Designing a minibinder against a LAGLIDADG homing endonuclease domain

The target is a homing endonuclease LAGLIDADG domain-containing protein from Candidatus Wolfebacteria.

Target sequence: MSWNYVAGFFDGEGSICHNGKGFRIYIAQTNEDVLKDITDFCGFGKVAKVTKRKKHWKDSWIYYIARQEDVYSFIKGVNKFLVVKKGIAQKTIKALDEYFAKKENRKKVLERKISIAEEMRLKGASYRKIGKKVGLDWGYTRRILLKRGIK

Starting binder sequence: NDDDDDFDDDDEEDAEIMSVFLQIFLILKESDDDEKIRQLRELFDELFAAGYPGSFFKQLAKFLISLDDKKAIDVFKEKMKEKGLSDISFSQ

Computed backbone of the complex, before any changes:
């Protein structure tokens, strides 16, 4: 199993979707084994059986990825080999780049606020004064500082 | 306050909601146009009878738009009108 094979398979049988909560990768097949092989190769994603609503439908299986870091890794792995889905894959990469950058920036901002909160607490400031200064809920401020060993 | 992991990338998504979306994906992939419409009407009738909240149907609308299947979107809009929920936007 290689990214070349996975990409060819995904380009024909798969989909990149947005379900309102995030991006998803889906690959539908009547053969569960190939989906398990893809899961093993990628090291992420899940295989599930689709509940049949009609008895004459074939049994179908779905490989799916919901974790955004894994969606990103999958699309990066197949991107250079895609023909049909190259456009949507590149748009999804761009959207996820922006999402991860915003998430990282929020983490950096929070870390700076916590750093200021620690300094103020060591100087004797109340949790309420700290929360007001850094723009955090005082109860949340207290929980974070206690978790870091600062009473 | 920016809560960690609120972007829902959790693999433990509600199994019932995931099952609905996978059924729709399969219907759209494996059915001809007439069978597709008939099965979608049946499924949507079941979903409305099951009493899902409006937020679920907003999420479903976004899912259908991302799949870019005009017939599925038209069927869903038809059912939304029947149930008095035509205010749900398909834009965005």
């Amino acid at each position: 199993m290689s990214w070349n094979y996975v990409a060819g398979f995904f380009d024909g049988e798969g989909s990149i979707c947005h379900n309102g909560k995030g991006f998803r990768i889906y690959i539908a097949q009547t053969n569960e084994d190939v989906l398990k092989d893809i899961t093993d190769f990628c090291g992420f994603g899940k295989v599930a059986k689709v509940t049949k609503r009609k008895k004459h439908w074939k049994d179908s299986w779905i490989y799916y990825i919901a974790r955004q870091e894994d969606v990103y890794s999958f699309i990066k792995g197949v991107n250079k080999f895609l023909v049909v889905k190259k456009g949507i894959a590149q748009k999804t990469i761009k959207a996820l780049d922006e999402y991860f950058a915003k998430k990282e920036n929020r983490k950096k901002v929070l870390e700076r606020k916590i750093s200021i909160a620690e300094e103020m607490r060591l100087k004797g400031a109340s949790y309420r004064k700290i929360g007001k200064k850094v723009g955090l809920d005082w109860g949340y401020t207290r929980r974070i500082l206690l978790k870091r060993g600062i009473k | 306050n920016d809560d960690d992991d609120d972007f829902d990338d959790d693999d433990e998504e509600d199994a019932e909601i995931m099952s609905v979306f996978l059924q729709i994906f399969l219907i759209l992939k494996e059915s001809d146009d007439d069978e597709k419409i008939r099965q979608l009407r049946e499924l949507f009738d079941e979903l409305f009878a099951a009493g899902y909240p409006g937020s679920f149907f907003k999420q479903l609308a976004k899912f259908l738009i991302s799949l870019d299947d005009k017939k599925a979107i038209d069927v869903f809009k038809e059912k939304m009108k029947e149930k008095g929920l035509s205010d749900i936007s398909f834009s965005q």

Every structure and outcome here is a computed prediction, not a laboratory measurement.

Do the binder substitutions Phe7Tyr and Asp10Glu damage the interface? No, predicted binding holds. In the binder's opening loop, Tyr7 keeps the old ring's contacts with target Gly22, Gln68 and Tyr99, adding Lys21, Phe23, Leu96 and a backbone hydrogen bond to Tyr99. Position 10 hardly engages either way. More contacts need not mean a better design, and the starting sequence remains the working design.

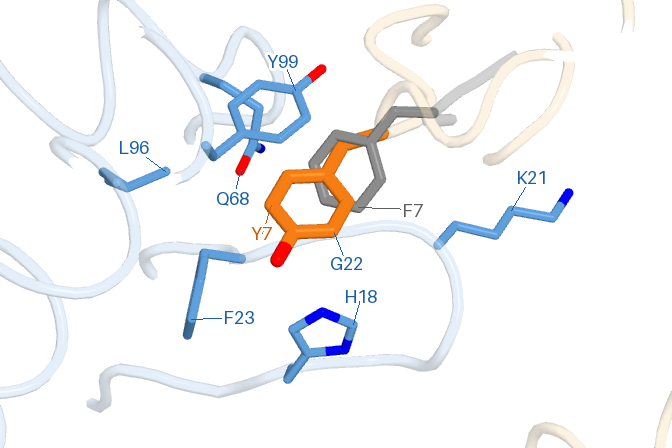
Phe7Tyr, with the old side chain gray, the new one orange, and target residues including Gly22, Gln68 and Tyr99 blue. The close-ups each come from a single predicted structure, whose polar contacts are dashed; the text counts only contacts that most of the models share.

Are Asp5Ser and Ser66Leu likely to hurt the interaction? Yes, binding is predicted to suffer, so neither is kept. Loop residue Asp5 has no steady partner, but Ser66, in the binder's third helix, sits against target Cys17 and His18 and hydrogen-bonds to the His18 backbone. Leucine is bulkier and lacks the hydroxyl, a plausible cause, though the variant cannot be placed reliably.

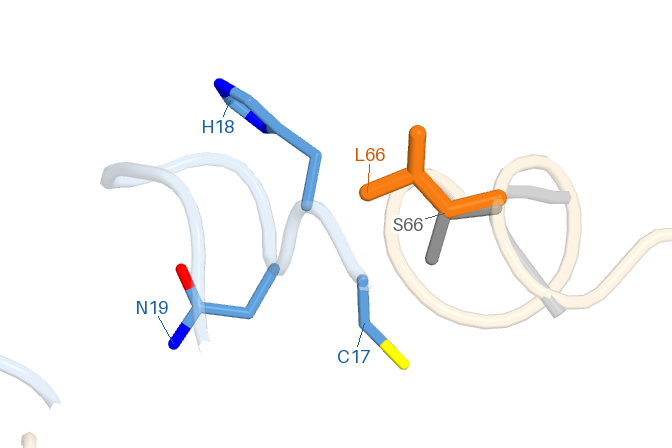
Ser66Leu laid onto the earlier design's pose, beside target Cys17, His18 and Asn19.

Would pairing Ser66Leu with Asp11Glu raise or lower binding? Lower it, the prediction says, and the working design stands. Loop residue Asp11 only grazes target Lys46, Ala66 and Arg67, and the variant's placement is again uncertain. Suspicion falls on the shared Ser66Leu, although it is never tested alone.

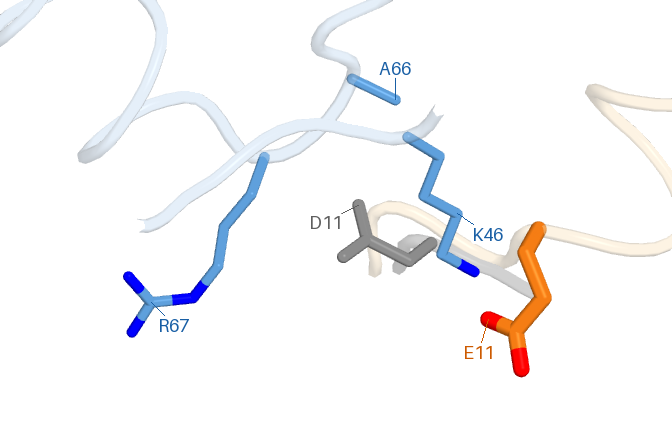
Asp11Glu with target Lys46, Ala66 and Arg67.

Would Leu43Ile help or hurt? It is predicted to help, and joins the working design. In the second helix, both side chains lie against target Arg53. Elsewhere, binder Leu22 gains target Val50, while binder Asn1 leaves target Tyr140. Isoleucine branches closer to the backbone and may adjust how the helices sit, but the contacts offer no clear explanation.

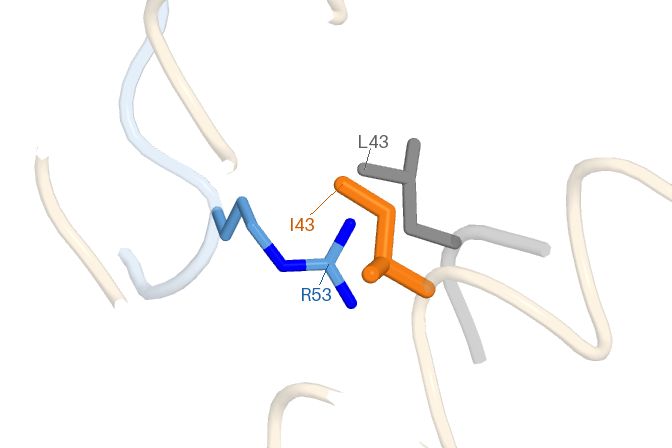
Leu43Ile beside target Arg53.

Do Gln59Glu and Phe63His damage the interface? Yes, predicted binding suffers badly, and both are discarded. In the third helix, Gln59 hydrogen-bonds to the backbone of target Asn19, while Phe63 rests against target Cys17, Asn19 and Tyr26. No dependable arrangement emerges for the variant. The added negative charge, the smaller and more polar ring, or both could be responsible.

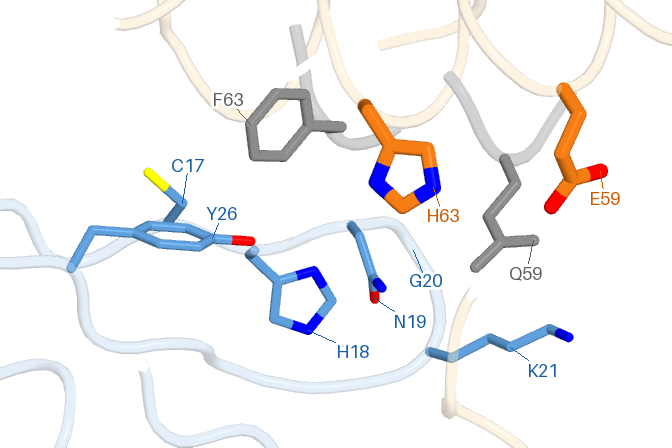
Gln59Glu and Phe63His with target Cys17 through Lys21 and Tyr26.

Are Ile17Val and Gln59His likely to hurt? No, they are expected to help, and both carry forward. Position 17, in the first helix, has no steady target contact before or after. His59 gives up the hydrogen bond to target Asn19 and lies against Gly20 and Lys21, where its flat ring may suit the loop. Binder Asp5 also gains a salt bridge to target Arg106, though binder Asp9 nears the like-charged target Glu69. Neither substitution can take sole credit.

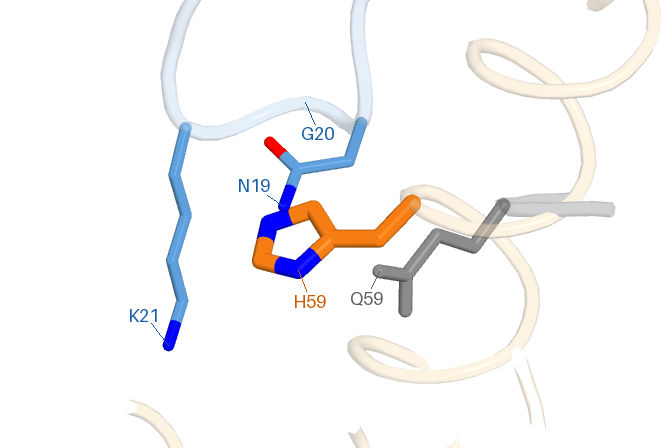
Gln59His beside target Asn19, Gly20 and Lys21.

Relative to the working design, would Leu67Met raise or lower binding? Neither, by prediction, so leucine stays. Both side chains touch target Cys17 from the third helix, suggesting that either hydrophobic shape serves here.

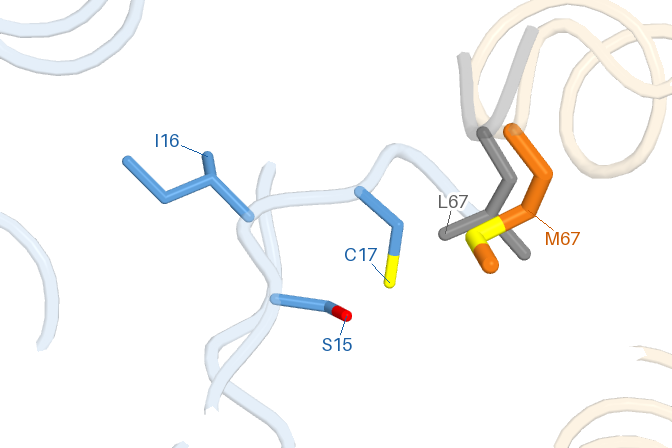
Leu67Met with target Ser15, Ile16 and Cys17.

Would Met18Glu help or hurt? It helps computed binding and enters the working design. Met18, in the first helix, leans on target Tyr64. Glutamate preserves that contact while adding a salt bridge to target Arg24 and a hydrogen bond to target Tyr26. Nearby packing shifts too, with binder Leu22 trading target Val50 for Tyr64. The gain probably comes from giving polar groups on the target's strands a charged partner.

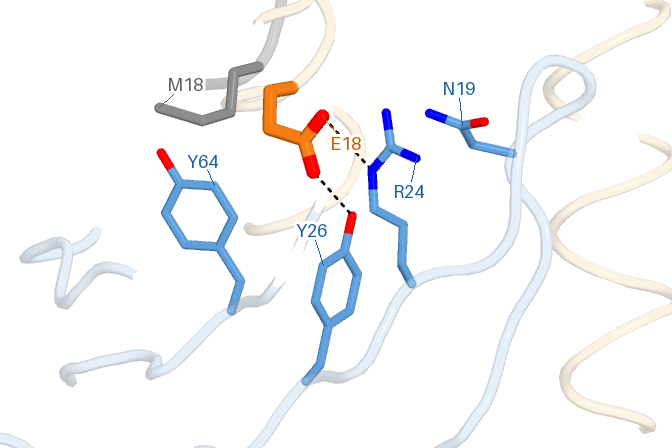
Met18Glu with target Asn19, Arg24, Tyr26 and Tyr64.

Do Leu22Ala and Gln23Ser damage the interface? Yes, modelled binding falls sharply, and the pair is dropped. From the first helix, Leu22 reaches target Tyr26, Ile62 and Tyr64, whereas alanine reaches only Ile62. Ser23 merely brushes target Val50, which glutamine rests against. Shortening both side chains probably leaves this hydrophobic surface poorly covered, though their effects cannot be separated.

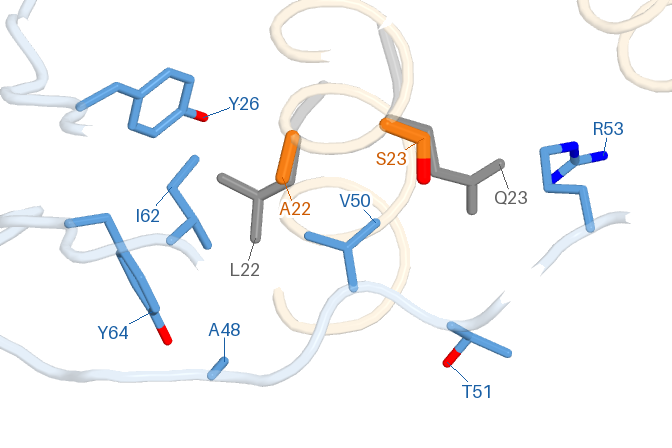
Leu22Ala and Gln23Ser with target residues including Tyr26, Val50, Ile62 and Tyr64.

Is Phe21Leu likely to hurt? Yes, the predicted loss is large, so phenylalanine stays. Its ring, on the first helix, lies against target Asn19, while leucine only skims Asn19 and Tyr26. The binder shifts, its His59 losing target Gly20 and its Lys62 losing target His18. Despite its modest direct contact, the ring seems to help seat the binder.

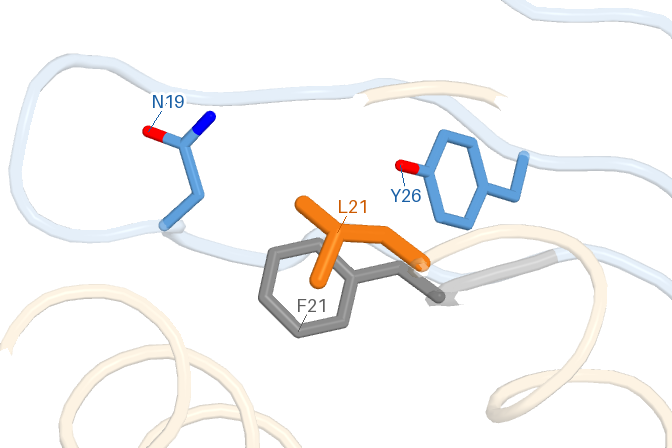
Phe21Leu beside target Asn19 and Tyr26.

Would Asp6Glu raise or lower binding? It is expected to do neither, and is not adopted. Asp6, in the opening loop, scarcely reaches target Lys103, and glutamate carries the same charge without finding a steady partner.

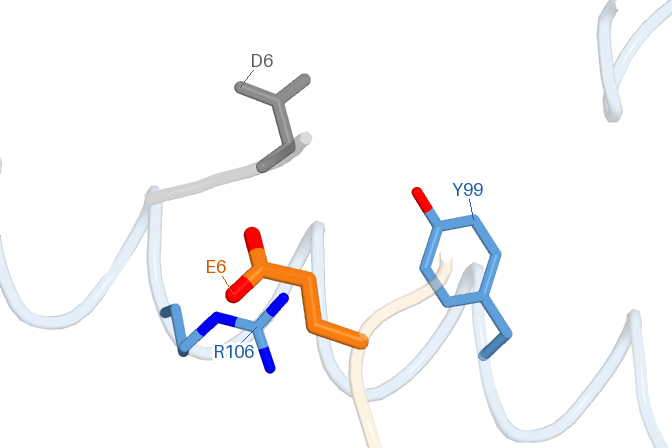
Asp6Glu with target Tyr99 and Arg106, the old binder laid onto the new pose.

Would Phe21Lys with Lys62Asn help or hurt? They hurt predicted binding severely, and neither is kept. Binder Phe21 meets target Asn19, and binder Lys62, in the third helix, meets target His18 and Gly20. The variant's contacts are too uncertain to read. Losing the ring fits the Phe21Leu result, but the shorter Asn62 may contribute.

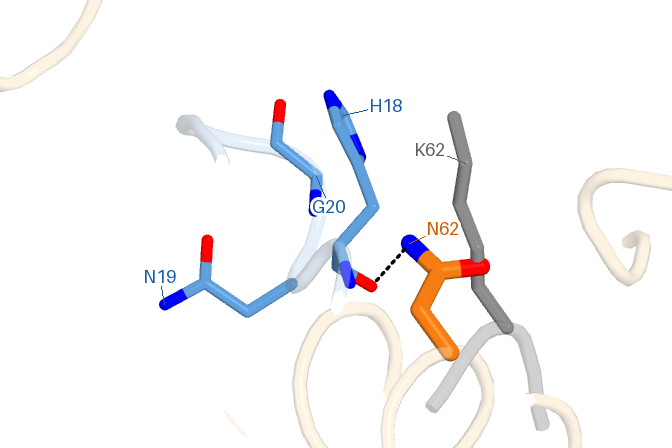
Lys62Asn with target His18, Asn19 and Gly20.

Does Glu13Asp damage the interface? No, computed binding holds, and the working design is unchanged. Its loop residue Glu13 has no steady partner, whereas aspartate hydrogen-bonds to target Asn19 and forms a salt bridge with target Arg24, as Glu13 does in the starting design. These contacts do not explain the lack of improvement.

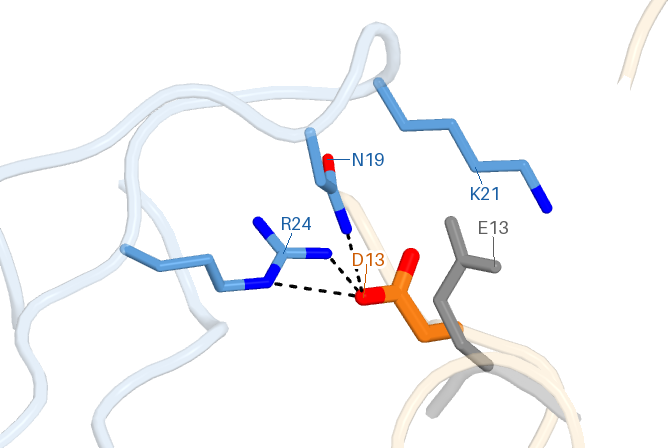
Glu13Asp with target Asn19, Lys21 and Arg24.

Is Glu12Thr likely to hurt? No, the predicted interaction stays about the same, and Glu12 remains. Neither residue engages the target steadily, which probably explains why removing this loop charge matters little.

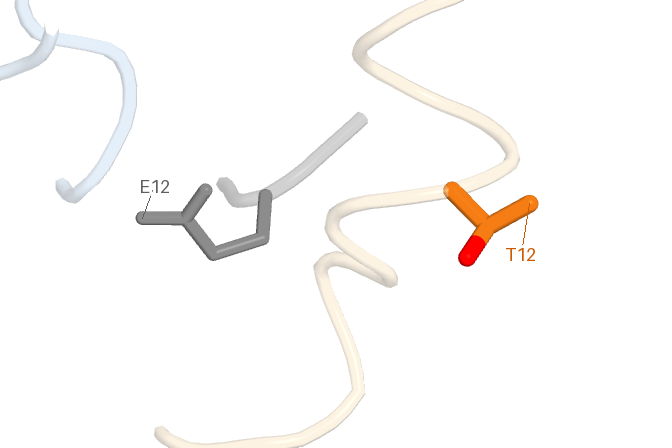
Glu12Thr, with the old binder laid onto the new pose and no target residue close enough to draw.

Would Leu22Met and Lys62Arg raise or lower binding? They are predicted to raise it, and both are kept. Met22 retains target Tyr26, Ile62 and Tyr64 and extends to Ala48 and Val50. Arg62 preserves lysine's charge and its contacts with target His18 and Gly20, while binder Phe7 loses target Tyr99. Long, flexible methionine may cover the hydrophobic patch better, but no variant isolates it.

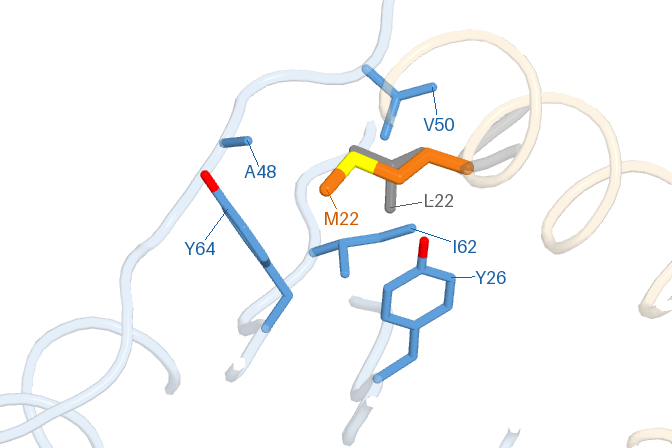
Leu22Met with target Tyr26, Ala48, Val50, Ile62 and Tyr64.

The best design overall combines Ile17Val, Met18Glu, Leu22Met, Leu43Ile, Gln59His and Lys62Arg. Its interface is confidently modelled, and it is predicted to bind far better than the start.

Final binder sequence: NDDDDDFDDDDEEDAEVESVFMQIFLILKESDDDEKIRQLREIFDELFAAGYPGSFFKHLARFLISLDDKKAIDVFKEKMKEKGLSDISFSQ

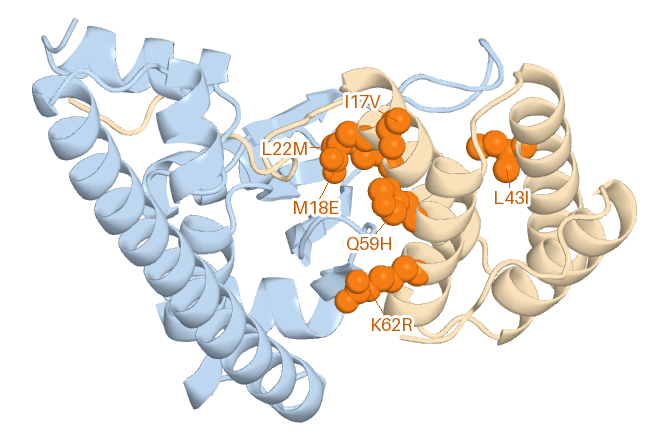
The final complex, with the target pale blue, the binder pale orange, and side chains that differ from the start as orange spheres.

What, then, does this target want from a binder? On the first helix, the predictions favor glutamate at 18 for target Arg24 and Tyr26, phenylalanine at 21 against target Asn19, and a long hydrophobic side chain at 22 across the target patch around Ile62. Binder Phe25 and Leu26, never varied, extend that coverage. On the second helix, they favor isoleucine at 43 against target Arg53, which also forms salt bridges with the binder's untested Glu42 and Glu46.

On the third helix, facing target Cys17 through Lys21, the favored combination is histidine at 59, arginine at 62, phenylalanine at 63, a small hydrogen-bonding serine at 66, and leucine or methionine at 67. The evidence for all but 67 comes from paired substitutions. The predictions argue against removing the ring at 21, shortening 22 and 23 together, placing leucine at 66, or combining Glu59 with His63. Conservative changes in the acidic opening loop bring no predicted gain, even when they add contacts.